Student: Which surface does this nanobody cover on its target, an anti-sigma factor antagonist from Rhodospirillales?

Target: MHTHLESFSDSLVVTLSGRLTFAENGAFRQVVEDLAGSDRLAVVVDLGGLDFMDSAGMGLLLVARDVVAARGGHVSLRAAQGQVARMLRLAKFGDFFTLDFECAQV

Starting nanobody: DVQLQESGGGLVQAGGSLRLSCAASGSVDSLLAMGWWRQAPGKEREFVARITKKGRTGLADSVKGRFTISIDSAENTLALQMNRLKPEDTAVYYCFAILFGVYWGQGTQVTVSS

Here is the predicted structure of the unmutated complex.
Amino acid sequence: MHTHLESFSDSLVVTLSGRLTFAENGAFRQVVEDLAGSDRLAVVVDLGGLDFMDSAGMGLLLVARDVVAARGGHVSLRAAQGQVARMLRLAKFGDFFTLDFECAQV
Amino acid sequence: DVQLQESGGGLVQAGGSLRLSCAASGSVDSLLAMGWWRQAPGKEREFVARITKKGRTGLADSVKGRFTISIDSAENTLALQMNRLKPEDTAVYYCFAILFGVYWGQGTQVTVSS
């Protein structure tokens, strides 16, 4: 898993690429630390670069949501596609996040 | 596990000051941030303030200029200095801690009389 964080005037964008599974738990700790330390209330997690996600990976996204919410912010998910988008729809993640799928559409 | 113990709440006249404390104990080595939420009777919970272990602060607009948040990193003890208190600040104040997840205290009552 590769991560990239970019701060904008009113938001923080976290870009995840590769795979988000249980094996990424250690690397995701750094994402959580960066989210806890940010001042941005609007956090966008861009999933467009993810090829695969399992139930453990979805749990990591829920940790990110809870951390941002505790400091008064909120998280939206963006650009999920393929297997990742199917997992989010099957798990009904619209109940837990604002879903902003402005992903490429054919 | 982390345990959070709040103290310092009470009754104060409008314009007065209070200092809340929240002591964190247990598995605190991975502590990233601490802060406060509040809930007034019949209202939704409201974010008050957060501080990271590195000292970065964030405060709600309704308390900026009146409240100061600090943390004693050696003792993992959070403090909220509340000055120029208003009746609208009356609420139960809940401490929280961020590690790999979020932990909550049981709350301490602050009552501001007019």

Tutor: It covers the target's helical stretches N25–G37 and L60–R71, plus loop residues S38, D39 and G72. Numbering is sequential along each chain, not an antibody scheme. All structures and binding outcomes here are computed, with no experimental test.

Student: Each candidate alters the template, our best nanobody so far. In CDR3, F100 touches target N25, R29, V32, L60 and V63. True or false: F100M would outperform the template.

Tutor: True, by prediction, and it becomes the template. M100 keeps only R29 and V32, while binder R50 gains a hydrogen bond to the target's A36 backbone. A flexible chain may settle here more easily than a ring.

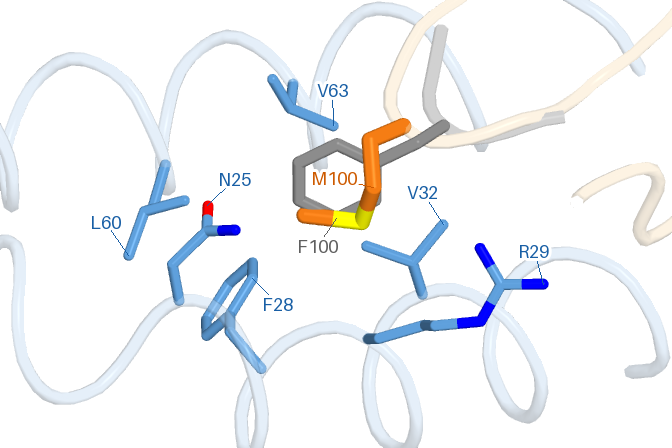
F100M by target R29, V32 and V63, with the old side chain gray, the new orange and the target blue. Here and below, any dashes link polar atoms that lie close in one sampled model; the text goes by what most predictions agree on, which may be fewer bonds.

Student: In CDR1, S30's backbone hydrogen-bonds to target R29, and L31 has no steady contact. What does S30G+L31W do?

Tutor: It impairs predicted binding. G30 keeps the bond, W31 only grazes R29, and binder F47 loses target G72. The tryptophan may add bulk for little return, but neither change is isolated.

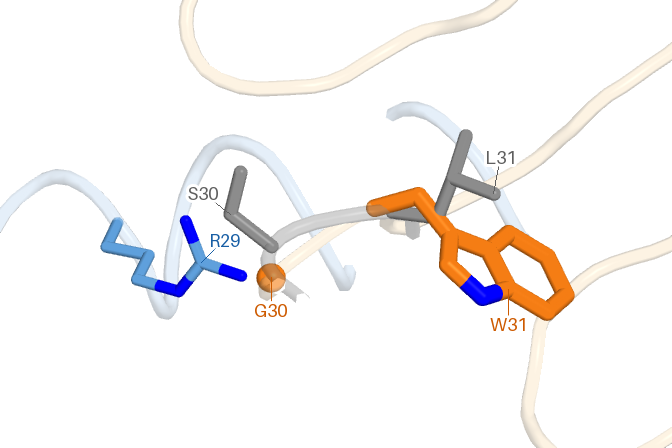
S30G+L31W near target R29.

Student: CDR2's R56 bonds to the target's G37 backbone and pairs with D39; CDR3's I98 touches A36, V67 and A70. Should I expect a boost from S30K+R56H+I98M?

Tutor: No, expect a decline. K30 leans on R29 and M98 adds R71, but H56 makes no steady contact. Losing the grip on that acidic loop may outweigh the gains.

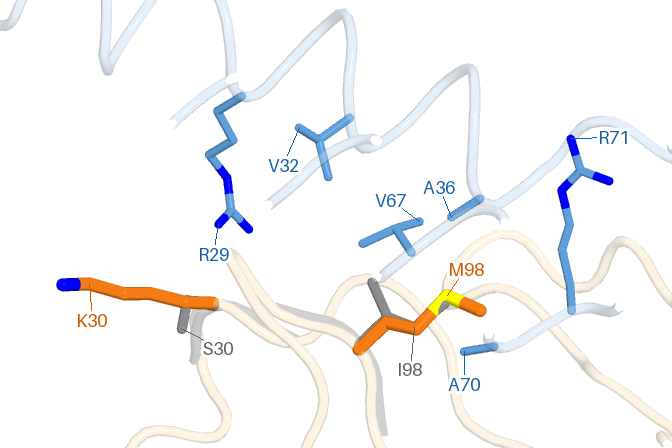
I98M+S30K among target R29, A36, V67, A70 and R71.

Student: S30 bonds to target R29, and M100 touches R29 and V32. True or false: S30W+M100L would beat the template.

Tutor: False, it is predicted to fall far behind. The model cannot place it reliably, so contacts cannot tell us which change is responsible.

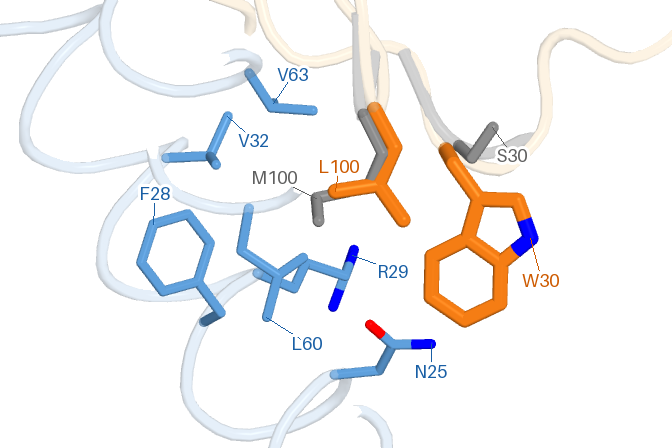
M100L+S30W near target R29, V32 and V63.

Student: Explain what M100W alone does at that R29 and V32 patch.

Tutor: It sharply impairs modelled binding. W100 reaches target N25, F28, R29, V32, L60 and V63, yet binder R56 loses its D39 salt bridge, I98 loses A36 and V102 loses V67. The large ring probably shifts the rest of the interface.

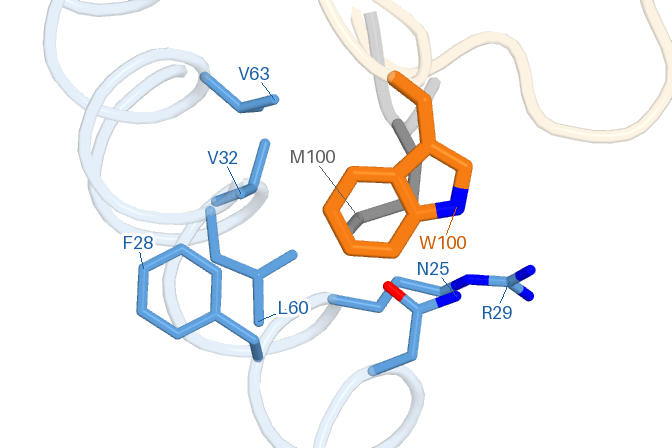
M100W by target F28, R29, V32, L60 and V63.

Student: CDR1's L32 touches target V32 and E33, near S30's bond to R29. Is S30G+L32M likely to help?

Tutor: Yes, a boost is predicted, and both changes carry forward. G30 keeps the backbone bond and M32 adds R29, though binder K54 loses a salt bridge to E33. Methionine's reach may help, but the credit belongs to the pair.

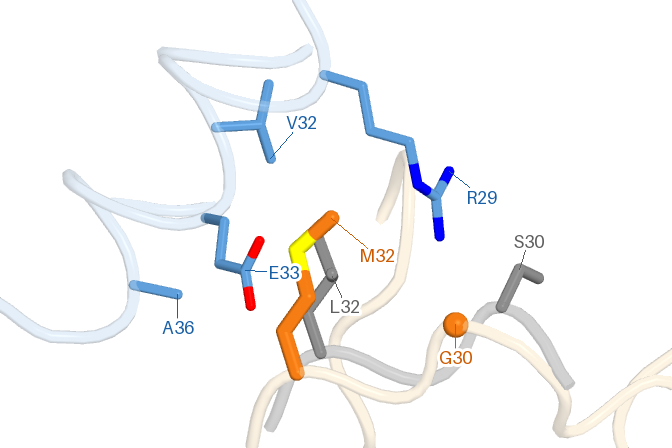
L32M+S30G beside target R29, V32 and E33.

Student: CDR1's A33 just brushes target A36. True or false: A33M would outperform the template.

Tutor: False, it is predicted to do far worse, with no dependable bound arrangement. Perhaps this template lacks room for the longer chain.

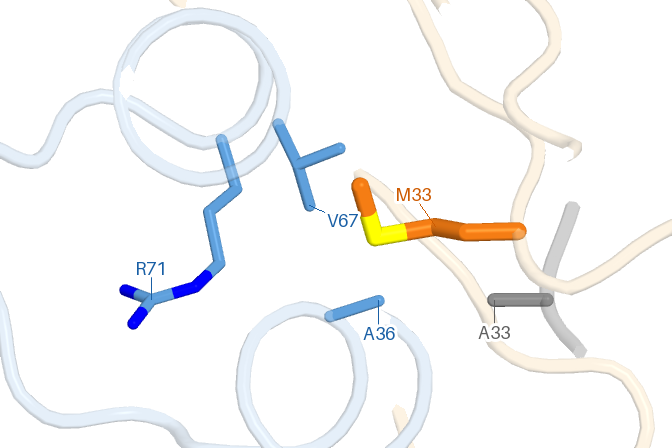
A33M near target A36, V67 and R71.

Student: CDR3's V102 rests against target D66, V67 and A70. What does V102M do?

Tutor: It greatly weakens predicted binding, and the complex becomes uncertain. Compact valine may fit against this helix where methionine cannot.

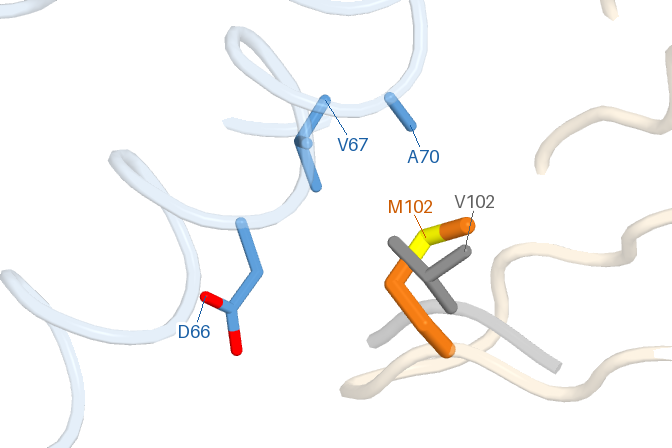
V102M beside target D66, V67 and A70.

Student: CDR2's R50 bonds to the target's A36 and S38 backbones and pairs with D39, but lies against positive R71. Should I expect R50L to boost binding?

Tutor: No, expect a steep decline, with no trustworthy placement. Leucine removes the like charge but cannot make those polar bonds, which probably matter more.

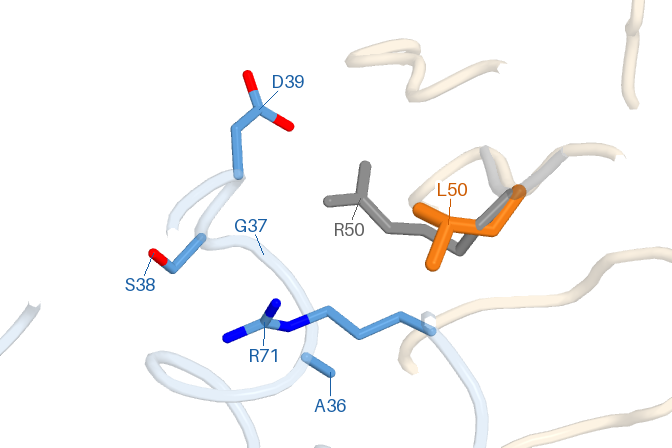
R50L, laid onto the template's pose, by target A36, S38, D39 and R71.

Student: CDR1's D29 has no steady contact, R56 pairs with target D39, and I98 touches A36, V67 and A70. True or false: D29S+R56K+I98A would beat the template.

Tutor: True, it is predicted to, and becomes the template. S29 stays out of contact, K56 bonds to G37's backbone and touches D39, and A98 merely skims V67. Binder M32 gains A36 and M100 gains V63, although R50 loses its D39 salt bridge. Less bulk at 98 may let neighbors settle closer, though no change is isolated.

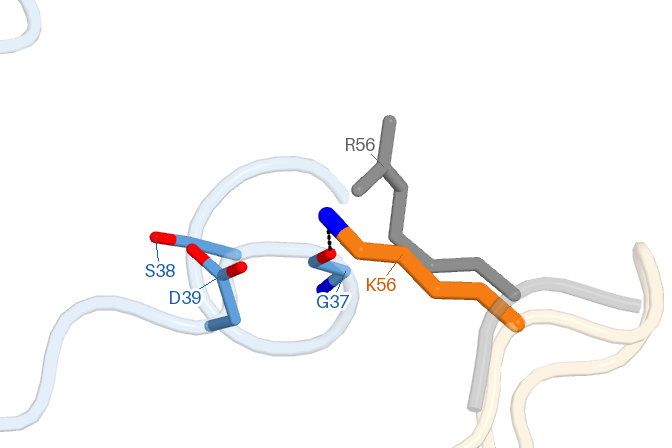
R56K by target G37, S38 and D39.

Student: CDR3's F96 lies against target A70. Explain what F96Y does.

Tutor: It leaves predicted binding about unchanged, so the template stays. Y96 keeps that contact and hydrogen-bonds to A70's backbone. Binder K56 gains a salt bridge to D39 while R50 loses its A36 bond, so the effects may cancel.

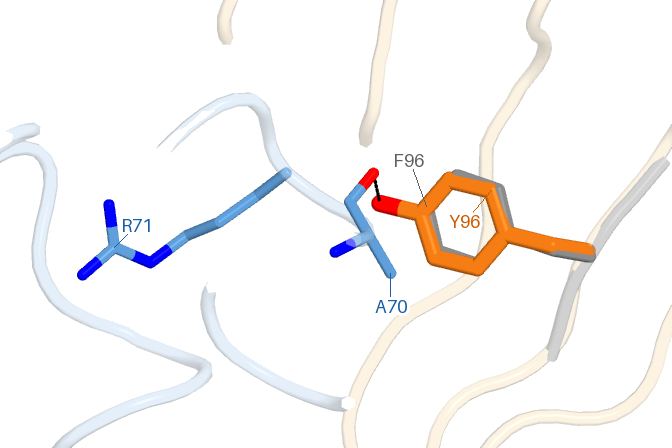
F96Y beside target A70 and R71.

Student: G30 grazes target R29, F96 meets A70, and A98 skims V67. Should G30T+F96L+A98N help?

Tutor: No, expect a large drop. T30 bonds to R29 through its backbone, L96 meets A70 and N98 meets V67, but binder R50 loses its A36 bond and V102 loses V67. Polar asparagine may suit this nonpolar spot poorly.

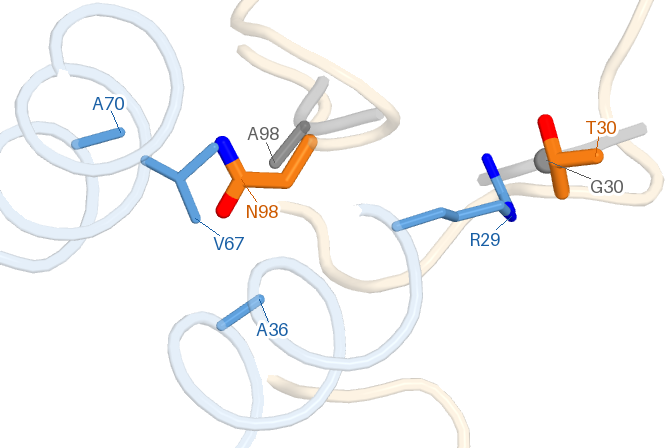
A98N+G30T near target R29, V67 and A70.

Student: True or false: F96L alone, at that A70 contact, would outperform the template.

Tutor: False, it would underperform in the prediction, though less severely than the triple change. L96 still touches A70, but R50 again loses its A36 bond. Tyrosine also loses that bond yet ties, so its ring or extra hydrogen bond may compensate.

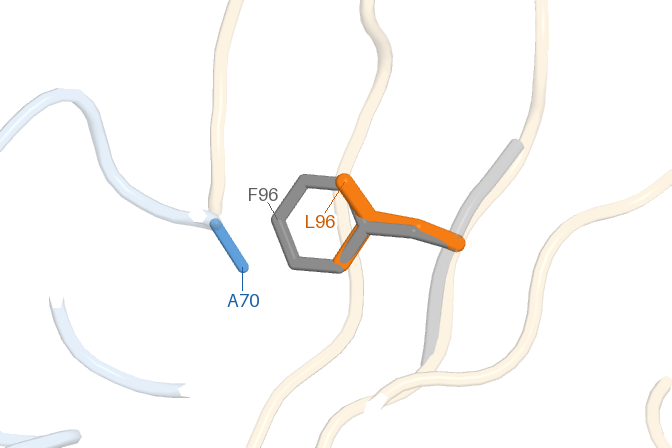
F96L beside target A70.

Student: R50 bonds to the target's A36 and S38 backbones beside R71; K56 bonds to G37 and touches D39. What does R50D+K56L do?

Tutor: It severely impairs predicted binding, leaving no credible placement. Neither new side chain can donate those hydrogen bonds, and aspartate may repel D39.

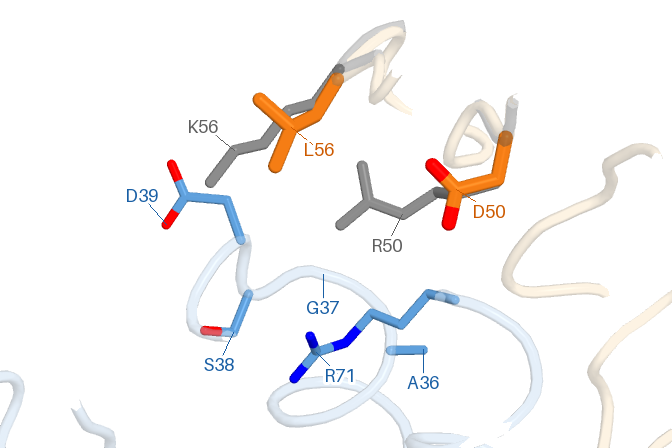
R50D+K56L, laid onto the template's pose, near target G37, S38, D39 and R71.

Student: G30 grazes target R29, K56 holds G37 and D39, and M100 touches R29, V32 and V63. Should I expect a boost from G30W+K56L+M100E?

Tutor: No, a large decline is predicted, and the docking is unresolved. Glutamate could pair with R29, but would bring charge against the valines. The other changes may also contribute.

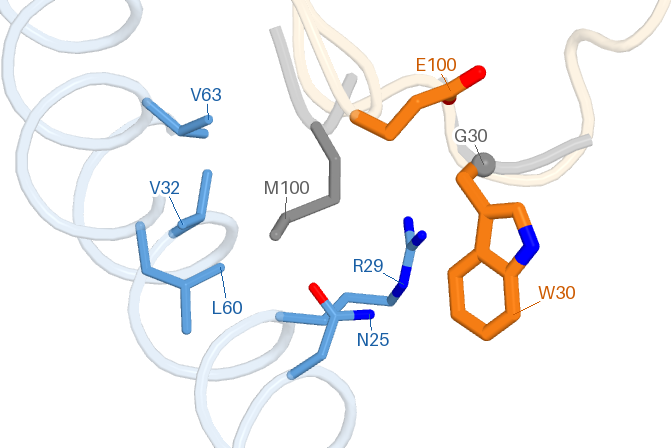
M100E+G30W, laid onto the template's pose, near target R29, V32 and V63.

Student: A33 has no steady contact in the present template. True or false: A33M would outperform it.

Tutor: True, by prediction, and it carries forward. M33 touches target A36, V67 and R71. The same change fares far worse before D29S+R56K+I98A. Since I98 also touches A36 and V67, shrinking it plausibly frees the space methionine needs.

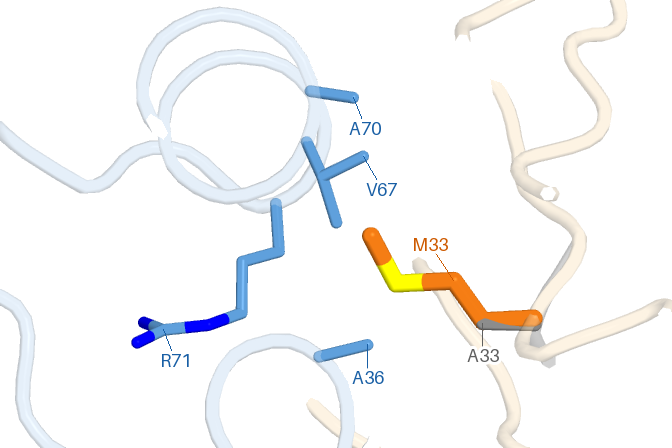
A33M among target A36, V67, A70 and R71.

Student: Which design is best overall?

Tutor: That one, D29S+S30G+L32M+A33M+R56K+I98A+F100M. It is predicted to bind far better than the start, with a confidently modelled interface.

Final nanobody: DVQLQESGGGLVQAGGSLRLSCAASGSVSGLMMMGWWRQAPGKEREFVARITKKGKTGLADSVKGRFTISIDSAENTLALQMNRLKPEDTAVYYCFAALMGVYWGQGTQVTVSS

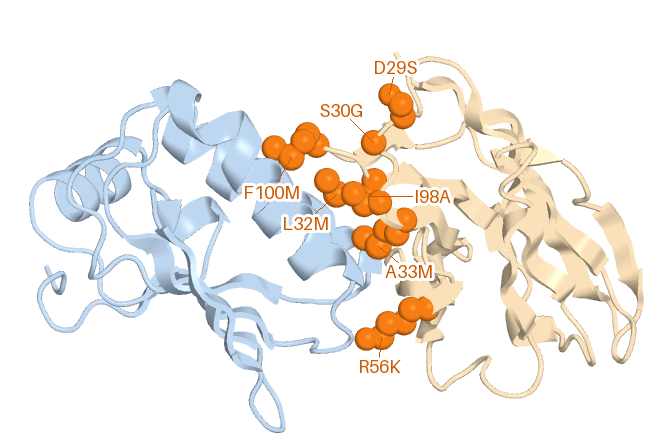
The final complex, target pale blue and binder pale orange, with changed side chains as orange spheres.

Student: What does this target want from a binder?

Tutor: The predictions favor flexible nonpolar side chains against its helices: binder M100 at R29, V32 and V63, M32 at V32 and E33, and M33 at A36, V67 and R71, with small A98 alongside. Around target A70, they favor compact V102 and an aromatic ring at 96, while framework W37 and F47 stay against A70–G72.

The target's A36–D39 stretch suits long, positive hydrogen-bond donors, R50 and K56, and binder K53 pairs with E33. The predictions argue against replacing R50, tryptophan at 100, methionine at 102, and probably bulk at both 33 and 98 together. More contacts at one residue need not improve the whole interface.